# Side-chain swaps in a nanobody against a Clp protease adaptor

The target is the ATP-dependent Clp protease adaptor protein from Planctomycetota.

Target sequence: MPSIGVSVTPELETDTETRLAPLFHVVLVDDQEHTYEYVVEMVSKVFRKSSEVSFRHAVEVDGTGRTILQTCALEVAELKRDQVKSYGGDWRLGSVTSMHAELERAE

Starting nanobody, numbered sequentially along the chain: QVQLVESGGGSVQAGGSLRLSCAASGVLDGLLMLGWFRQAPGKQREFVAAIIIFRGITYYADSVKGRFTITRDNAKNTMYLQMDSLKPEDTAVYYCNAFLYGRGGPSPSYWGQGTQVTVSS

In silico complex, binder last:
């Protein structure tokens, strides 16, 4: 019988959605293998952000070790994380690996 | 809580020079970056130059490297952009920007009102 409550709903009716899917942050993690130019390019293309916003993400990840690129439903967050991990290396440094992104449940 | 005031814009012939100033006031705790961005009509605002405070280095867009120089006078909380060898493509509204660390959330960014730079052929 406990499983019955799971099917529903609750009328937790939220301002966002009444669905039961929580939101996730797509978090870019700093490393020593990628330039500012790489981060701006990748963030602009993968997350459709302006160069201005993308540069601020680059500064934030460099200064704090991480930056939240997007907050969205799990399936979209997984797609975005996978796009970051498949973007490719940074030819400016001879790096062949993509940057790393992680998912973090939003409260 | 942070106020930025740009000055020094104007009109100049191609090949000329201008010096922009940005005076910062207010609470600047947690400052990550001071920078210049620009926006031409019908285009998105784009990065021009920045001082990365915590690294003590400067960064320039490829389109302005070698022509523009960003500096800071910490005693006056003023940032400058020296623009030399100006081209018509540099015509835009130039904005000063301060980017501060945000506790637990998105880091706040503050903008000046902008100053017009016009470069004639």
């Amino acid at each position: 019988m406990p499983s019955i409550g799971v099917s529903v709903t609750p009328e937790l009716e939220t301002d966002t959605e009444t669905r039961l899917a929580p939101l996730f942050h797509v978090v870019l993690v700093d490393d020593q293998e990628h330039t500012y130019e790489y981060v701006v390019e990748m963030v602009s293309k993968v997350f459709r952000k302006s160069s201005e916003v993308s540069f601020r993400h680059a500064v934030e990840v460099d200064g704090t070790g991480r930056t939240i690129l997007q907050t969205c439903a799990l399936e979209v967050a997984e797609l975005k994380r996978d796009q970051v991990k498949s973007y490719g290396g940074d030819w400016r440094l001879g790096s062949v690996t993509s940057m790393h992104a992680e998912l973090e449940r939003a409260e | 809580q942070v106020q930025l005031v740009e000055s020094g814009g104007g009109s100049v012939q191609a090949g000329g020079s201008l010096r922009l100033s940005c005076a910062a006031s207010g609470v600047l705790d947690g400052l990550l970056m001071l920078g210049w961005f620009r926006q031409a009509p019908g285009k998105q605002r784009e990065f021009v130059a920045a001082i990365i405070i915590f690294r003590g280095i400067t960064y320039y867009a490829d389109s302005v490297k070698g022509r523009f120089t960003i500096t800071r006078d910490n005693a006056k909380n003023t940032m400058y952009l020296q623009m030399d060898s100006l081209k018509p493509e540099d015509t835009a509204v130039y904005y000063c920007n301060a980017f501060l660390y945000g506790r637990g959330g998105p880091s706040p960014s503050y903008w000046g009102q902008g100053t017009q730079v016009t470069v004639s052929s």

All structures and binding outcomes here are computed predictions, untested by experiment.

## Trial 1: F54H

Swapping F54 in CDR2 for histidine improves predicted binding. The starting nanobody cannot be placed reliably on the target, whereas H54 now rests against target D62 and G63 and hydrogen-bonds to both the side chain and backbone of D62. Unlike phenylalanine, histidine has ring nitrogens that can donate hydrogen bonds, which probably suits this acidic spot. F54H enters the parent sequence.

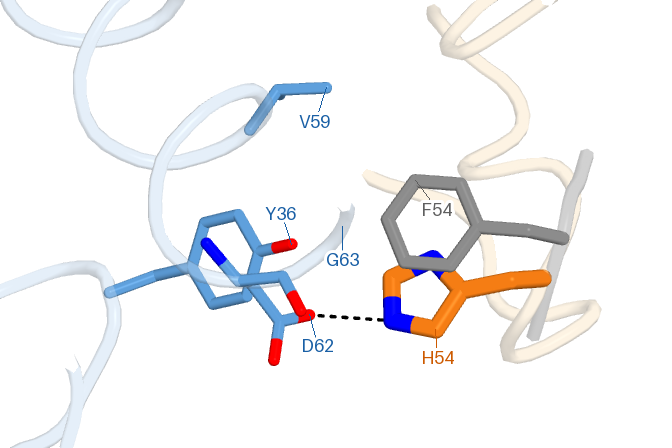
F54H, with the old side chain in gray, the new one in orange, and target Y36, V59, D62 and G63 in blue. These views use one predicted model apiece and draw its polar contacts as dashes; the text goes by what most predictions agree on, which may be fewer bonds.

## Trial 2: S107G

With S107G in CDR3, the design ranks far worse. The serine hydrogen-bonds to target E60; with glycine, the modelled complex becomes uncertain. Both the missing hydroxyl and a more flexible loop may contribute.

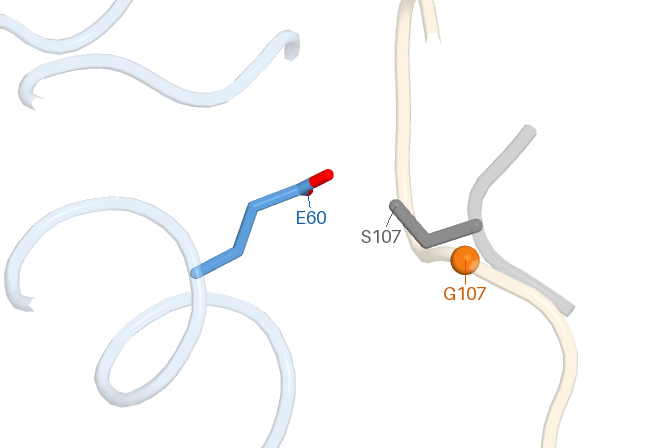
S107G beside target E60.

## Trial 3: I52L

The CDR2 swap I52L is predicted to be deleterious. Isoleucine lies against target F55 and V59, and the leucine variant has no dependable binding geometry. Since the two are similarly hydrophobic, the position of the branch seems to matter.

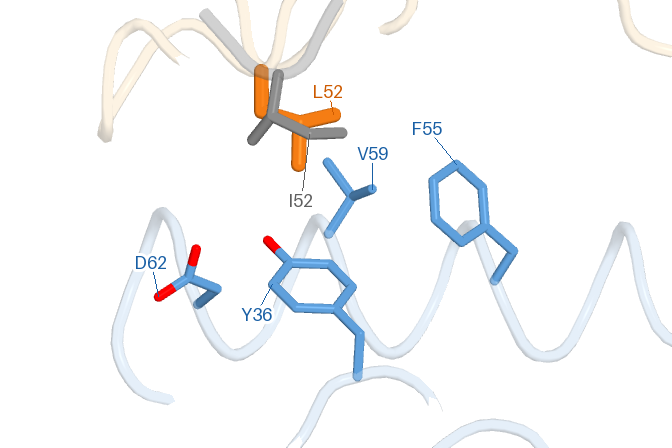
I52L with target Y36, F55, V59 and D62.

## Trial 4: Y59W

Predicted binding is reduced by Y59W, also in CDR2. Tryptophan keeps the tyrosine's contacts with target Y36 and F55 and reaches E37 as well. Elsewhere, binder F47 meets target F55, but binder H54 loses its hydrogen bond to the target D62 backbone. The larger ring may shift the nanobody at a cost that the added contacts cannot repay.

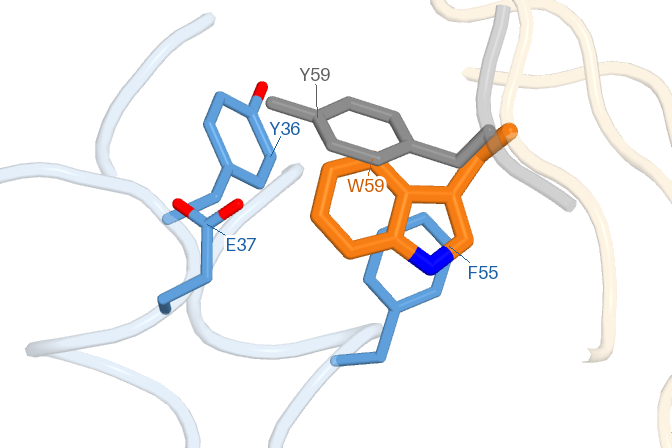
Y59W with target Y36, E37 and F55.

## Trial 5: F99W

F99W, in CDR3, ranks far worse than the parent sequence. Phenylalanine sits against R56, V59 and E60 on a target helix, while tryptophan leaves the nanobody's placement in doubt. There may be too little room for its double ring.

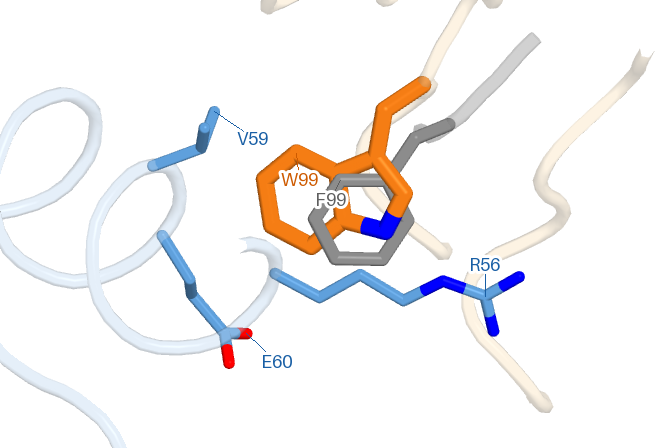
F99W with target R56, V59 and E60.

## Trial 6: S107L

Leucine in place of CDR3 S107 reduces predicted binding, and no convincing complex emerges. Its nonpolar side chain cannot reproduce the serine's hydrogen bond to target E60, a shortcoming it shares with glycine.

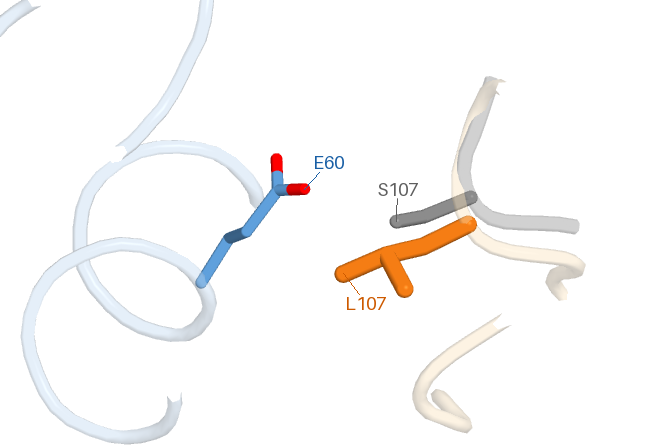
S107L beside target E60.

## Trial 7: H54N

The swap H54N in CDR2 is predicted to be strongly deleterious. Histidine hydrogen-bonds to target D62 while lying against D62 and G63; the asparagine variant finds no reliable position. Asparagine can also donate hydrogen bonds, so the histidine's reach and shape probably count too.

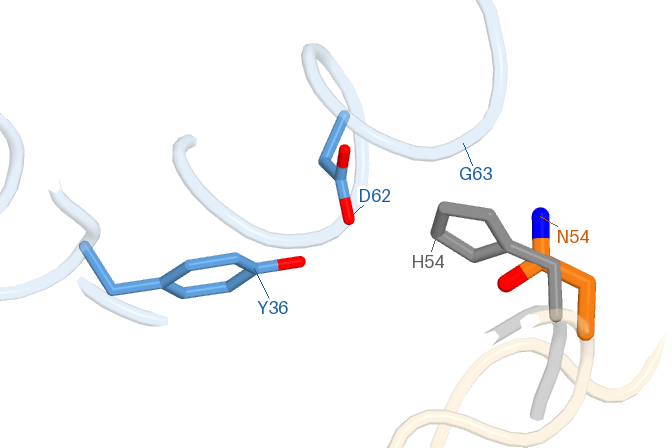
H54N with target Y36, D62 and G63.

## Trial 8: L32Q

In CDR1, L32Q sharply reduces predicted binding. Leucine contacts target E60 and G63, and with glutamine the arrangement of the chains is uncertain. A nonpolar side chain may cover the surface around target G63 better than an amide, which must shed water to do so.

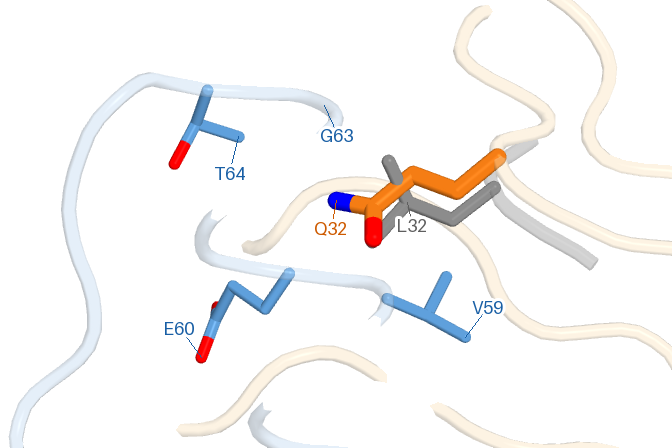
L32Q with target V59, E60, G63 and T64.

## Trial 9: F99N

The design ranks far worse when CDR3 F99 becomes asparagine. The ring that meets target R56, V59 and E60 is gone, and no trustworthy geometry remains. A strongly polar amide may be poorly satisfied in this part of the interface.

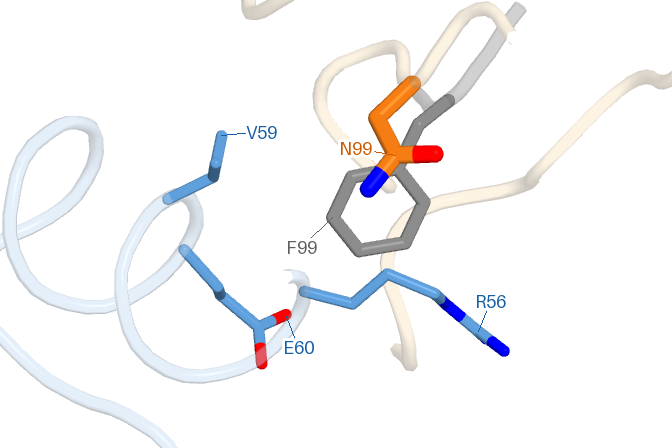
F99N with target R56, V59 and E60.

## Trial 10: H54Y

Predicted binding is greatly reduced by H54Y in CDR2, and the complex is no longer well defined. Tyrosine keeps a ring, but its hydroxyl lies farther out than the histidine nitrogens and may miss target D62. Of the four residues tried here, histidine appears to combine size and hydrogen bonding best.

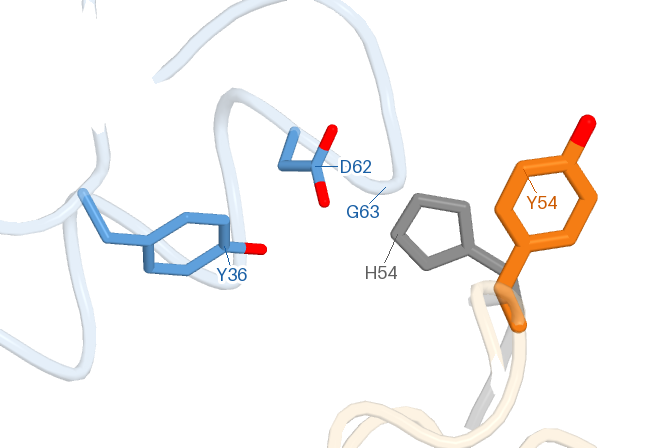
H54Y with target Y36, D62 and G63.

## Trial 11: Y101F

Y101F, which removes a hydroxyl from CDR3, is predicted to be highly deleterious. The tyrosine leans on target T64, whereas the phenylalanine variant cannot be positioned with confidence. No hydrogen bond from that hydroxyl to the target is seen, so the contacts do not explain the loss.

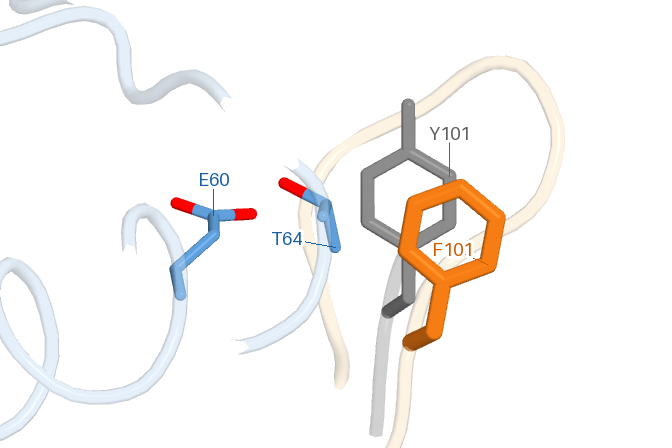
Y101F with target E60 and T64.

## Trial 12: F99T

With threonine replacing F99 in CDR3, the design ranks far better. The ring's contacts with target R56, V59 and E60 give way to a mere brush with R56. Meanwhile the binder framework engages: Q44 meets target S50, R45 meets target E52, and F47 forms a backbone hydrogen bond with target S51. Binder L32 loses contact with target E60, and hydrogen bonds disappear between binder H54 and the target D62 backbone and between binder N97 and target R56.

A smaller residue plausibly lets the nanobody settle with its framework closer to the target. Size cannot be the whole reason, given the asparagine result; threonine's branched, partly nonpolar side chain may also matter. F99T joins F54H in the parent sequence.

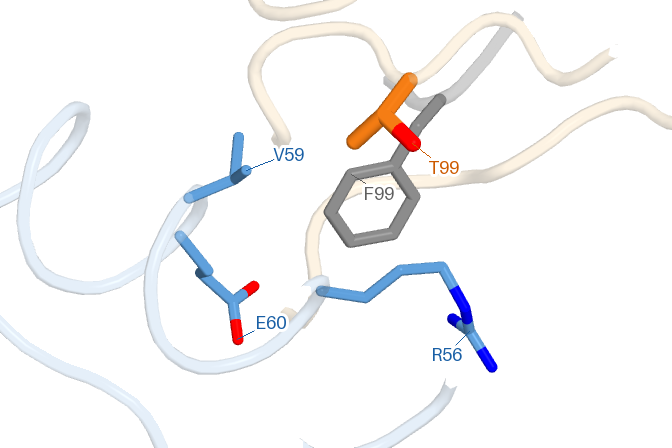
F99T with target R56, V59 and E60.

## Trial 13: Y59H

The CDR2 swap Y59H is predicted to be beneficial. Histidine contacts target Y36 and F55 just as tyrosine does, so the contacts offer no clear explanation. Together with the tryptophan result, this suggests that a compact ring fits best beside the aromatic pair. Y59H is carried forward.

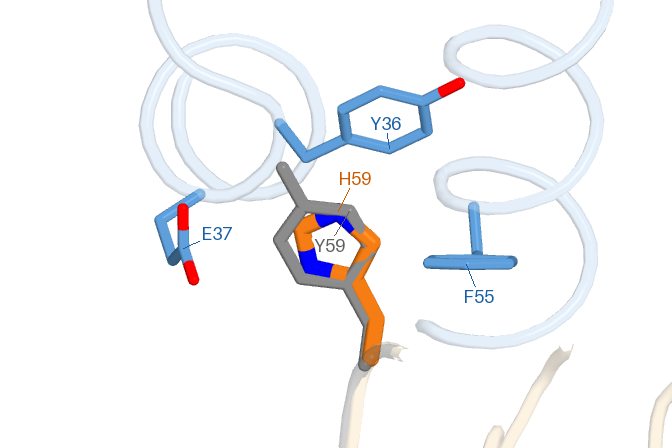
Y59H with target Y36, E37 and F55.

## Trial 14: Y101D

Predicted binding is essentially unchanged by Y101D in CDR3. In the current parent sequence, tyrosine covers target G63 and T64, while aspartate only grazes T64. The ring thus seems dispensable. Polarity might be what phenylalanine lacks, although that swap is judged against an earlier parent sequence. Y101 stays.

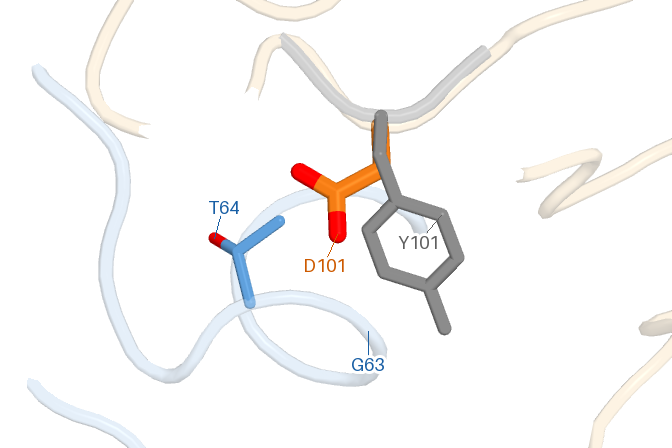
Y101D with target G63 and T64.

## Trial 15: T99Y

T99Y in CDR3 ranks far worse. Threonine scarcely reaches target R56, and tyrosine leaves the binding geometry unresolved. Restoring a large ring probably obstructs the fit that threonine allows.

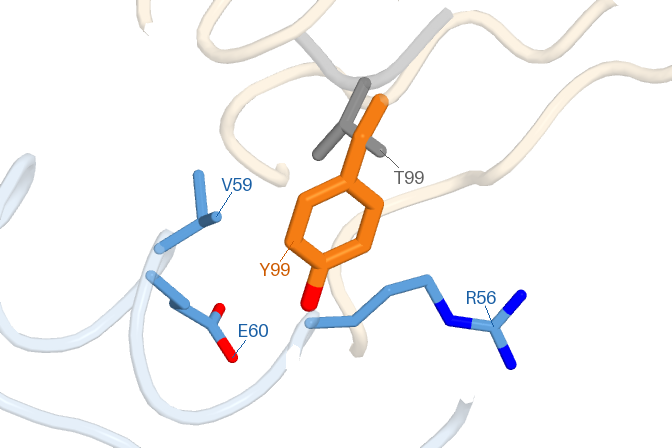
T99Y with target R56, V59 and E60.

## Trial 16: S107E

Glutamate in place of CDR3 S107 strongly reduces predicted binding. Serine now makes both side-chain and backbone hydrogen bonds with target E60. Glutamate still touches E60 but loses those bonds and brings two negative charges together, making repulsion a likely cause. Binder Y101 also loses contact with target G63.

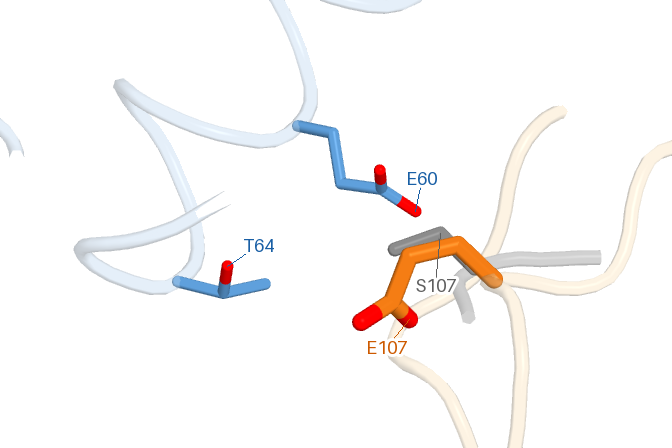
S107E with target E60 and T64.

## Trial 17: N97L

The CDR3 swap N97L ranks worse than the parent sequence. Asparagine only skims target R56, whereas leucine presses against it and binder S109 gains a hydrogen bond to it. However, binder M33 parts from target F55, and binder F47 no longer rests against target S51. These losses may outweigh the local gains, and N97 is retained.

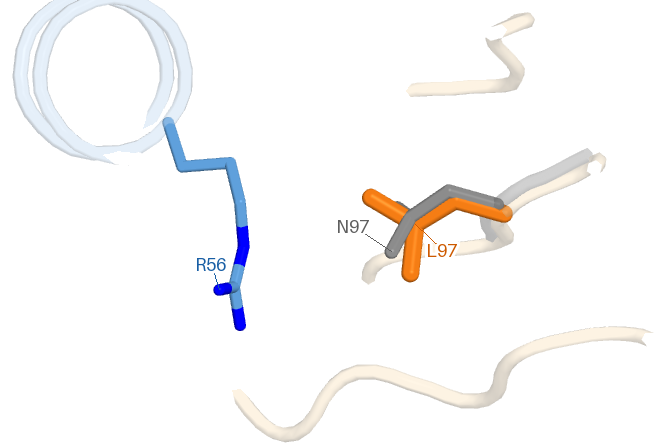
N97L beside target R56.

## F54H, Y59H and F99T together

The best design carries F54H, Y59H and F99T. It ranks far better than the start, and its interface is predicted with confidence.

Final sequence: QVQLVESGGGSVQAGGSLRLSCAASGVLDGLLMLGWFRQAPGKQREFVAAIIIHRGITHYADSVKGRFTITRDNAKNTMYLQMDSLKPEDTAVYYCNATLYGRGGPSPSYWGQGTQVTVSS

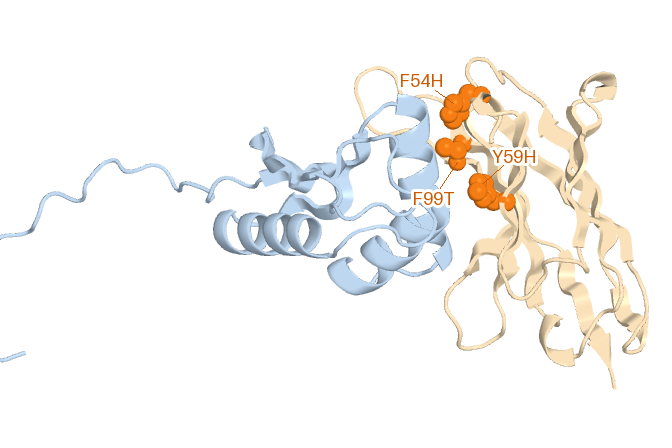
The final complex, with the target in pale blue, the binder in pale orange, and the F54H, Y59H and F99T side chains as orange spheres.

## What this target wants from a binder

The predictions favor a binder that covers target Y36, F55 and V59 with closely fitting nonpolar or aromatic side chains. Binder L32, M33, F47, A50, I52 and H59 provide this cover, with leucine preferred to glutamine at 32, isoleucine to leucine at 52, and histidine to larger rings at 59.

Around this patch, the favored design gives the target's acids polar partners. Binder H54 and R55 meet target D62 through a hydrogen bond and a salt bridge, binder S107 hydrogen-bonds to target E60, and binder R45 pairs with target E52. Framework F37 and W111 lie against target E52 and R56. In CDR3, threonine is favored at 99, while 101 accepts tyrosine or aspartate.

The predictions argue against large rings or asparagine at binder position 99, phenylalanine at 101, leucine at 97, and every tested alternative to H54 or S107, including a negative charge beside target E60. They also caution against adding contacts at one position when the fit elsewhere suffers.